The target is the phage tail terminator protein from Lacticaseibacillus.

Target sequence: MDFAERLRDKINALGQPIQTILGTLTEKESAALTTMPGGQVIRSYMDGEMDKRLQYQYAIKCQAARSAVANVQLWAVTNLLESLETVPSRDGSYHFDSIMITSQPAQSNADEAGFYYWTVDFSADLTTFKKE

Starting minibinder sequence: DNYEGVLGIEVYVKKNRIRVGLDFEKPGSQDYYAVWDKKKKKIIKLYKKTKKVSEKKAKKIVLEIIKKVQ

The two are predicted to dock like this:
């Protein structure tokens, strides 16, 4: 199920300064799309289709001097997430229904290395199809 | 509305799609269903696992329901 990959590609198509990766932020300046706990099957259908609500976090790691860049990028990604009408699957494994922001953009305290974290949390409603 | 032979109707309205299930075999069975694409304005998926209704009759019912919920 390639939704996270396709969403990462949509985010990177914005042309923002910090490239988004899947999974975990690096030790350097980075941005990541992360699958979060709390995903649910809302409904299962008799044909094997399912309605799922999955949880994600988008995060940017940067030093204080780059805070303006991170803030602009986080809001650009948030606006994209709120405006998305389609996120086409490459392999036909899902259909995108909607995204809802579940925690508005926020900035964390610095870590021991002086990096700040900029995050937005959201859910994605998908229809998944039975593997053939 | 009351449709002869239909034991239940399940309607799921999503942002870009509507799914309508009809129960002919038992309540909740959804042995006939249609998926409507709001942008294309057409049914993009049909499923029938029952002999208790003709395709023509079941399709007419789902199209009426889709019209009412838009």
């Amino acid at each position: 199920m390639d939704f996270a990959e396709r969403l990462r590609d949509k985010i990177n198509a914005l042309g923002q300064p910090i490239q988004t990766i899947l999974g975990t932020l690096t030790e350097k300046e980075s941005a990541a799309l992360t699958t979060m706990p709390g995903g649910q099957v809302i409904r299962s259908y008799m044909d094997g289709e399912m309605d799922k609500r999955l949880q994600y976090q988008y995060a940017i790691k940067c030093q204080a001097a780059r805070s303006a860049v991170a803030n602009v990028q986080l809001w650009a990604v948030t606006n994209l997430l709120e405006s998305l009408e389609t996120v086409p699957s490459r392999d036909g494994s899902y259909h995108f229904d909607s995204i809802m922001i579940t925690s508005q953009p926020a900035q964390s305290n610095a870590d021991e290395a002086g990096f700040y974290y900029w995050t937005v949390d959201f859910s994605a409603d998908l229809t998944t199809f039975k593997k053939e | 509305d009351n449709y002869e032979g239909v034991l239940g109707i399940e309607v799921y309205v999503k942002k870009n799609r509507i799914r309508v299930g009809l129960d002919f075999e038992k309540p909740g069975s959804q042995d006939y269903y249609a998926v409507w694409d709001k942008k294309k304005k057409k049914i993009i998926k049909l499923y029938k696992k029952t002999k208790k209704v003709s395709e023509k009759k079941a399709k007419k019912i789902v199209l009426e329901i889709i019209k009412k919920v838009q």

All structures and effects on binding described here are computed, and none has been measured.

## Mutant 1: position 39

The starting design is the first template, the design that a mutant is built from and compared with. This mutant has valine in place of Lys39, a binder loop residue that forms a salt bridge with the target's Glu85. It ranks far worse and is set aside. No reliable bound arrangement emerges, which suggests that the charge pair, impossible for a short nonpolar valine, helps position the binder.

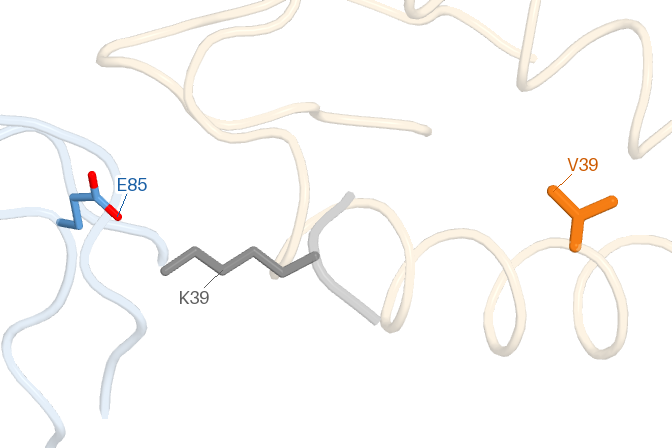
Valine (orange) in place of Lys39 (gray), overlaid on the template's pose, with the target's Glu85 in blue. Only one of the repeated predictions is pictured each time, with dashes for its possible hydrogen bonds; the text counts only contacts that most of the models share.

## Mutant 2: position 14

Isoleucine goes in place of Lys14, which reaches from a binder loop to form a salt bridge with the target's Asp51 and a hydrogen bond with its Thr127. The mutant is predicted to bind much more weakly, so lysine stays. The binder cannot be placed on the target with confidence, probably because isoleucine offers these partners neither a charge nor a side-chain hydrogen-bond donor.

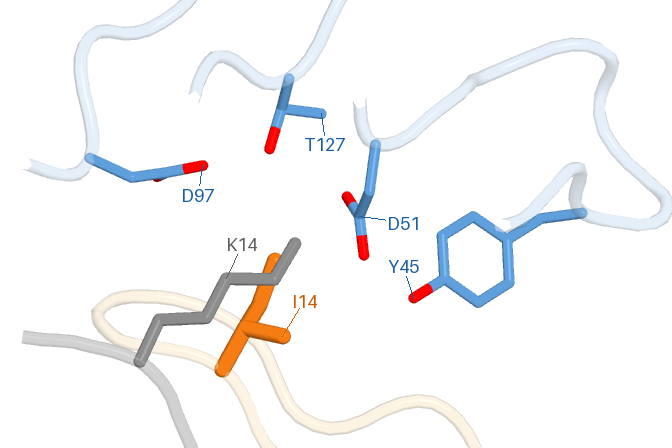
Isoleucine in place of Lys14, with target residues Tyr45, Asp51, Asp97 and Thr127.

## Mutant 3: positions 17, 29 and 45

The binder receives isoleucine in place of Arg17, asparagine in place of Ser29 and glycine in place of Lys45. In the template, Arg17 on strand 2 rests against and hydrogen-bonds to target His95, loop residue Ser29 grazes target Met46, and Lys45 on strand 4 forms salt bridges with target Asp47 and Glu49.

The combination ranks far lower and is dropped. It yields no dependable model of the complex. Losing the basic side chains is a plausible cause, although the substitutions cannot be judged separately here.

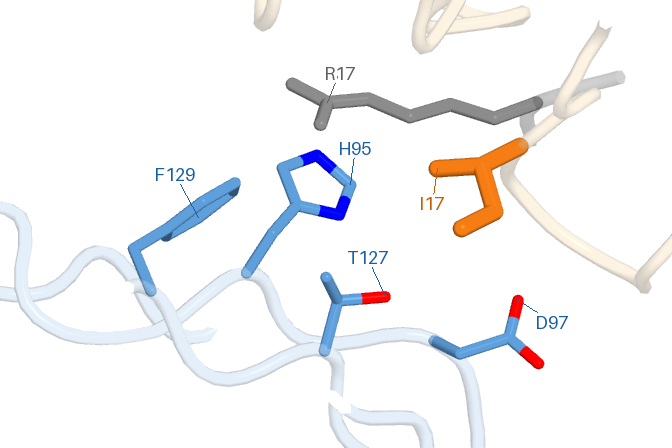
Isoleucine in place of Arg17, with target residues His95, Asp97, Thr127 and Phe129.

## Mutant 4: position 45

Arginine stands in place of Lys45, the strand 4 partner of the target's Asp47 and Glu49. The ranking is essentially unchanged, and the template keeps lysine. Arginine holds the salt bridge with Glu49, gives up the one with Asp47 and lies against target Phe129. With the positive charge preserved, the exchange of contacts appears roughly even.

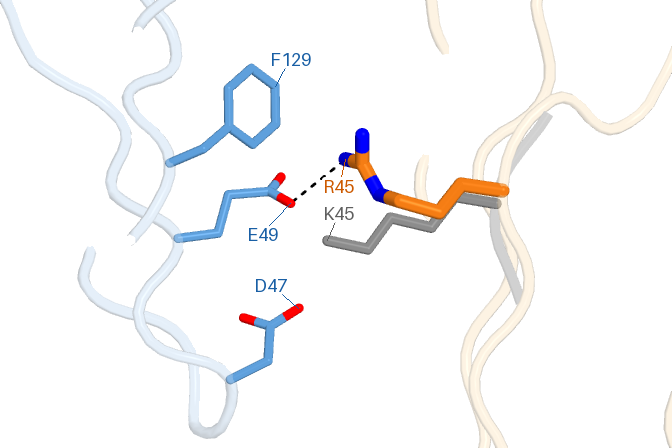
Arginine in place of Lys45, with target residues Asp47, Glu49 and Phe129.

## Mutant 5: position 45

Next comes valine in place of Lys45, whose amino group pairs with target Asp47 and Glu49. This mutant is expected to be a much weaker binder and is not kept. Its position on the target is uncertain. Valine generally suits a strand, so the likelier problem is its lack of reach and charge opposite an acidic patch.

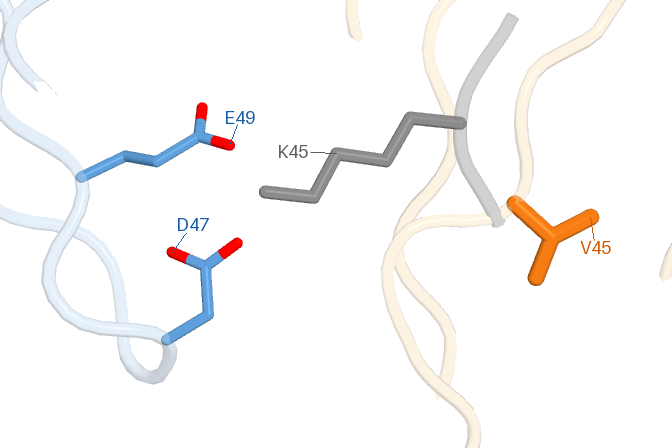
Valine in place of Lys45, overlaid on the template's pose, with target residues Asp47 and Glu49.

## Mutant 6: position 45

Tyrosine in place of Lys45 puts an aromatic ring where the binder meets the same target carboxylates, Asp47 and Glu49. The mutant ranks worse, and lysine again remains. There is no trustworthy bound structure to inspect. Since only arginine matches lysine among the replacements, positive charge seems to matter more here than size or hydrogen bonding alone.

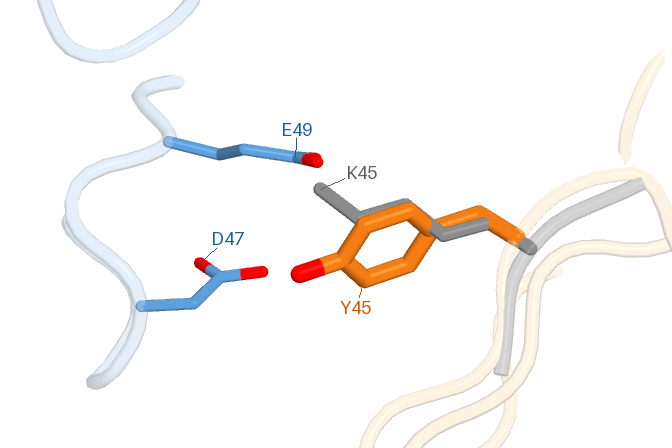
Tyrosine in place of Lys45, overlaid on the template's pose, with target residues Asp47 and Glu49.

## Mutant 7: position 17

Strand 2 takes asparagine in place of Arg17, which lies against the target's His95 and hydrogen-bonds to it. The substitution is expected to reduce affinity and is left out. The model does not settle on a convincing complex. Asparagine can form hydrogen bonds, but it may be too short to cover His95, and it also removes a positive charge facing an acidic surface.

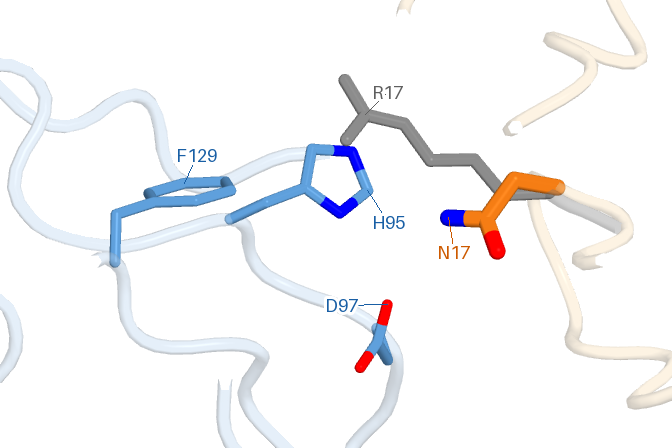
Asparagine in place of Arg17, overlaid on the template's pose, with target residues His95, Asp97 and Phe129.

## Mutant 8: position 33

On strand 3, aspartate goes in place of Tyr33, which touches and hydrogen-bonds to the target's Asp47. The mutant is predicted to bind more tightly and becomes the template.

The new residue's own contact does not explain this, since Asp33 sits near the like charge of target Asp47. Elsewhere, however, binder Lys45 now lies against target Glu49, and binder Tyr47 against target Met46. Removing the bulky ring may let strand 4 settle closer, outweighing the repulsion.

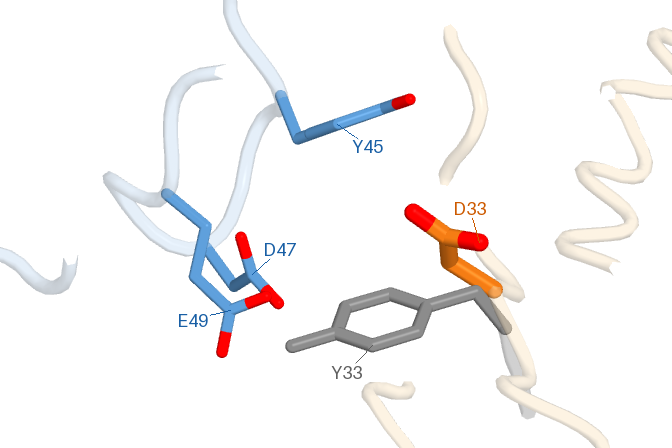
Aspartate in place of Tyr33, with target residues Tyr45, Asp47 and Glu49.

## Mutant 9: position 15

This mutant carries tyrosine in place of Lys15, a loop residue salt-bridged to the target's Glu85. It ranks far lower than the template and is discarded.

The tyrosine leans on target His95, and binder Lys14 and Arg17 form salt bridges with target Glu49. Meanwhile Arg17 leaves His95, binder Lys39 loses Glu85, and binder Lys45 no longer packs against Glu49. Such widespread changes suggest that the ring shifts the binder into a less favorable position.

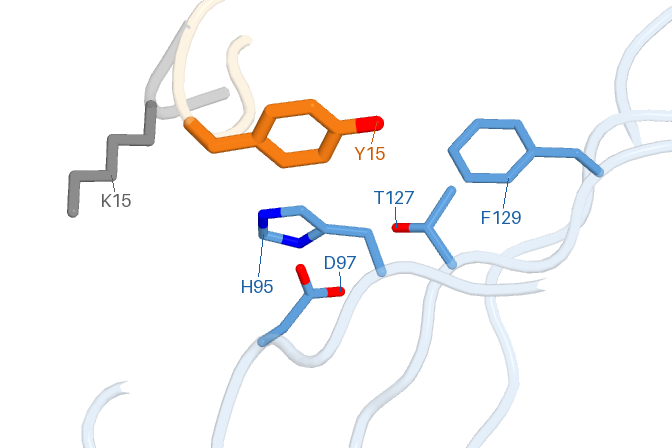
Tyrosine in place of Lys15, with the template overlaid on the mutant's pose and target residues His95, Asp97, Thr127 and Phe129.

## Mutant 10: position 15

The same loop gets methionine in place of Lys15, the partner of target Glu85. The result is expected to be a stronger binder and is adopted as the template.

Met15 nestles against target Glu85 and Ser98. Beside it, Lys14 gains a salt bridge with target Asp97, and Asn16 hydrogen-bonds to the backbone of Glu85. A charge at position 15 thus appears dispensable, and a slender, flexible side chain probably seats the loop in a way that the rigid tyrosine ring cannot.

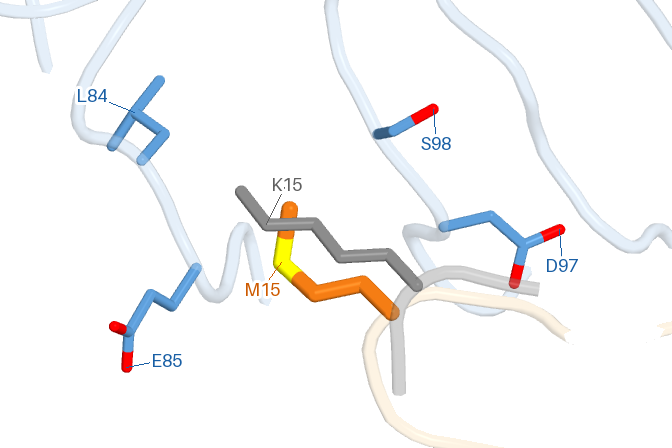
Methionine in place of Lys15, with target residues Leu84, Glu85, Asp97 and Ser98.

## Mutant 11: positions 17, 19 and 47

The substitutions are serine in place of Arg17, tyrosine in place of Arg19 and tryptophan in place of Tyr47. On strand 2, Arg17 touches target His95, while Arg19 lies against target Tyr45 and forms salt bridges with target Asp47 and Glu49. On strand 4, Tyr47 rests on target Met46 and Asp47.

Together they are expected to reduce affinity greatly, and none is retained. No clear binding mode is found. Stripping both arginines from strand 2 is a reasonable suspect, but the tryptophan could also contribute.

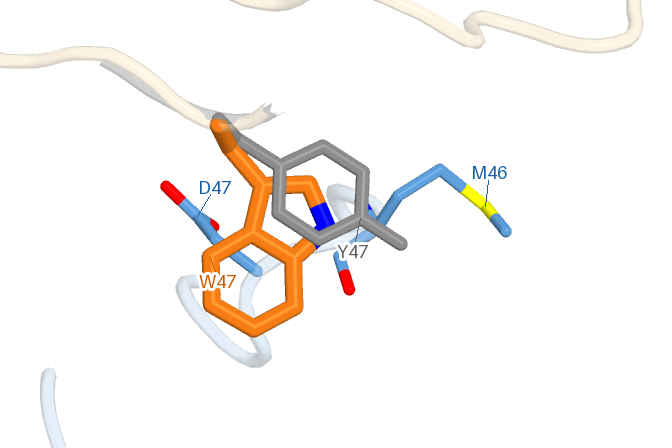
Tryptophan in place of Tyr47, overlaid on the template's pose, with target residues Met46 and Asp47.

## Mutant 12: position 47

The only substitution is arginine in place of Tyr47, the binder ring that covers the target's Met46 and Asp47. The mutant ranks lower, leaving the template as it is. Arginine still touches Met46 but loses Asp47, forming no salt bridge despite the opposite charges, and binder Lys14 loses its bridge to target Asp97. In this setting, the flat ring seems to fit the target loop better.

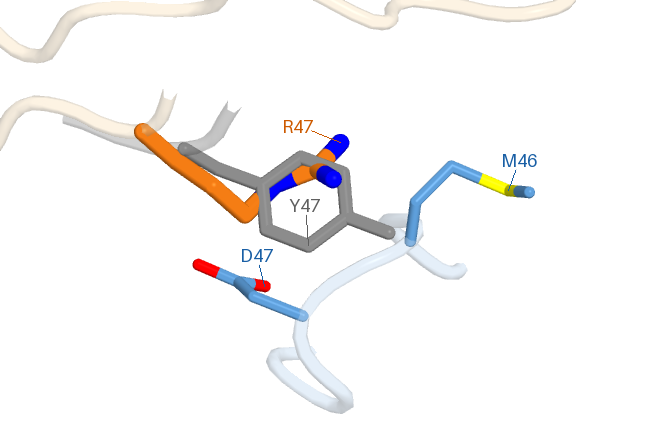
Arginine in place of Tyr47, with target residues Met46 and Asp47.

## Mutant 13: positions 21, 30 and 47

This mutant combines leucine in place of Gly21, tryptophan in place of Gln30 and arginine in place of Tyr47. Gly21 on strand 2 has no consistent contact with the target, loop residue Gln30 only brushes target Tyr45 and Met46, and Tyr47 lies on target Met46 and Asp47.

It is predicted to bind far more tightly, and all three substitutions enter the template. Leu21 and Trp30 both press against target Tyr45, while Arg47 touches target Asp47. Because the arginine alone ranks lower, the gain probably comes from enclosing the Tyr45 ring with nonpolar side chains, though this mutant does not separate the shares of leucine and tryptophan.

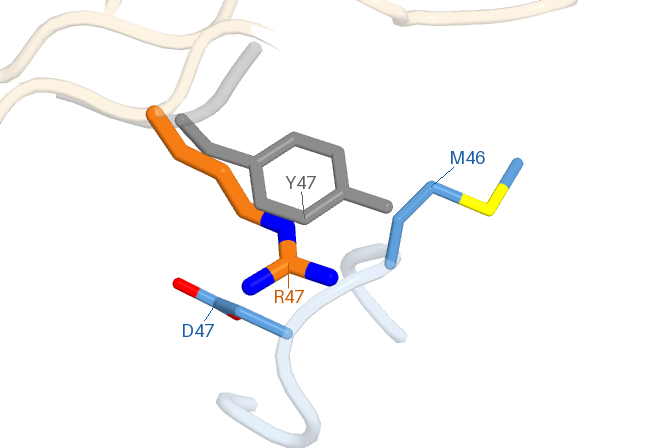
Arginine in place of Tyr47 in the triple mutant, with target residues Met46 and Asp47.

## Mutant 14: position 29

Aspartate is put in place of Ser29, a loop residue in faint contact with the target's Met46. The mutant is expected to be a weaker binder, so serine stays.

Asp29 finds no lasting partner on the target. Binder Arg47 gains a salt bridge with target Asp47 and binder Lys49 meets Met46, but binder Arg19 and Lys45 lose their bridges to Asp47. The cost may therefore be indirect, through a rearranged network of charges.

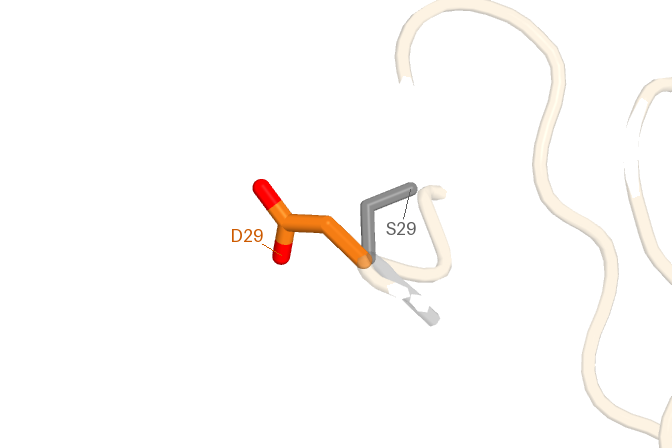
Aspartate in place of Ser29, with no target residue near enough to be shown.

## Mutant 15: position 21

Strand 2 receives valine in place of Leu21, which sits against the target's Tyr45. This ranks far worse, and the template keeps leucine.

Valine still touches Tyr45, but target Asp47 trades its salt bridges with binder Arg19 and Lys45 for ones with binder Arg47 and Lys49, and is no longer near binder Asp33. Lys49 also meets target Met46. Perhaps the shorter side chain can reach the ring only if the binder shifts, disturbing better charge pairs.

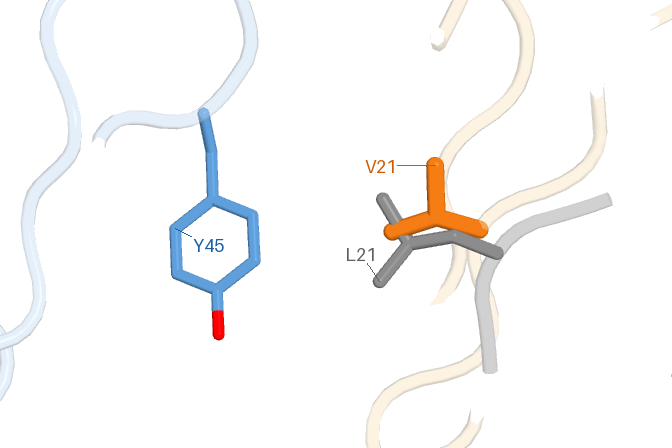
Valine in place of Leu21, with target residue Tyr45.

## Mutant 16: position 14

Here the binder has arginine in place of Lys14. That loop lysine now forms salt bridges with the target's Asp51 and Asp97, lies along Asp97 and hydrogen-bonds to target Thr127. The mutant is predicted to bind more weakly and is not carried forward.

Arginine keeps the aspartate contacts but loses the hydrogen bond and approaches the positive charge of target Arg43. Binder Tyr12 also comes away from target Tyr45. The larger guanidinium group seems a poorer fit for this site than lysine's compact tip.

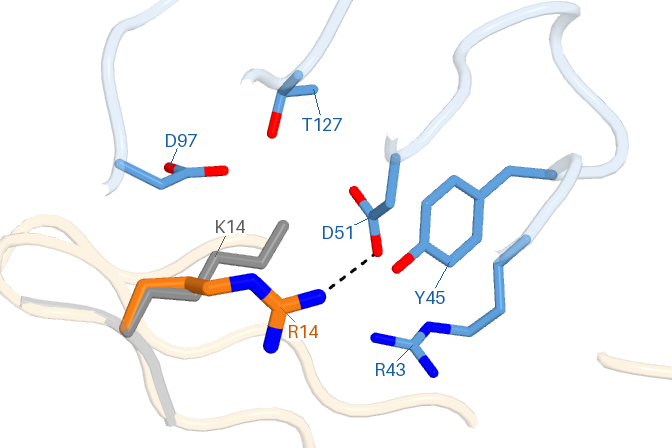
Arginine in place of Lys14, with target residues Arg43, Tyr45, Asp51, Asp97 and Thr127.

## Mutant 17: position 21

Glutamate goes in place of Leu21, the strand 2 neighbor of target Tyr45. The substitution is expected to reduce affinity sharply and is rejected. Glutamate still contacts Tyr45, but binder Trp30 no longer does. A carboxylate is costly to shield from water, and it probably disrupts the nonpolar cluster around the ring.

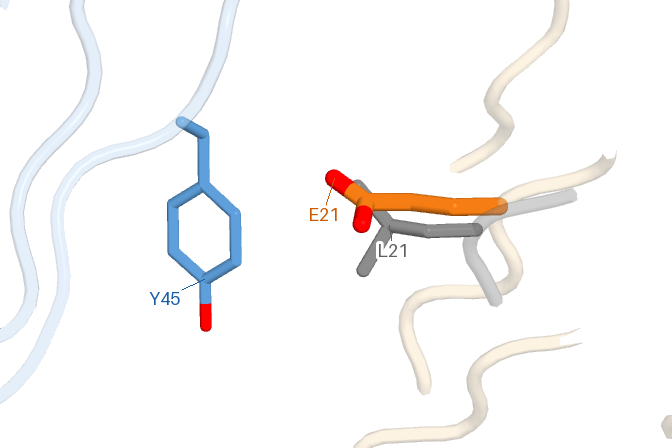
Glutamate in place of Leu21, with target residue Tyr45.

## The resulting design

The best design overall is mutant 13, which ranks far better than the start and has a confidently predicted interface. It carries Met15, Leu21, Trp30, Asp33 and Arg47 as its new residues.

Final sequence: DNYEGVLGIEVYVKMNRIRVLLDFEKPGSWDYDAVWDKKKKKIIKLRKKTKKVSEKKAKKIVLEIIKKVQ

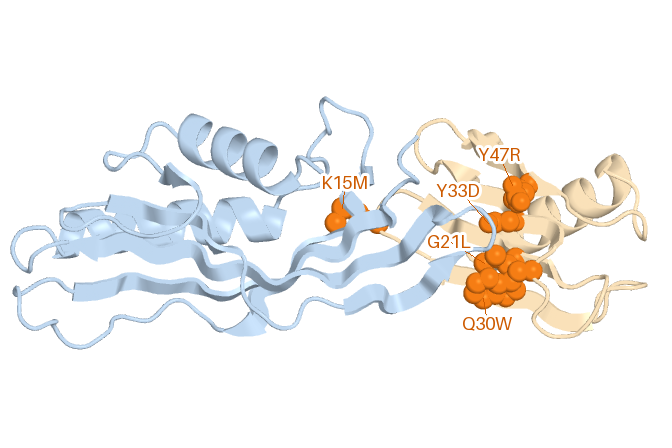
The whole final complex, with the target in pale blue, the binder in pale orange and the side chains that differ from the start as orange spheres.

## What the predictions favor

The predictions favor a binder that surrounds the target's Tyr45 with nonpolar surface and meets the nearby acidic residues with positive charges. Binder Tyr12, Leu21 and Trp30 supply the packing. Position 21 appears to need both reach and hydrophobicity, as valine and glutamate each rank far below leucine.

Among the binder's charges, position 14 does best with lysine, facing target Asp51, Asp97 and Thr127. Position 45 accepts lysine or arginine opposite target Glu49. Arg17 at target His95 and Lys39 at target Glu85 are worth keeping, and probably Arg19 too, although it is never changed alone. Position 15 favors flexible methionine against target Glu85 and Ser98.

The changes to avoid are neutral replacements for these basic anchors, tyrosine at position 15, and added acids at positions 21 and 29. Binder Asp33 and Arg47 are less secure lessons: the aspartate is expected to enhance affinity despite a neighboring like charge, and the arginine ranks higher only in the company of Leu21 and Trp30.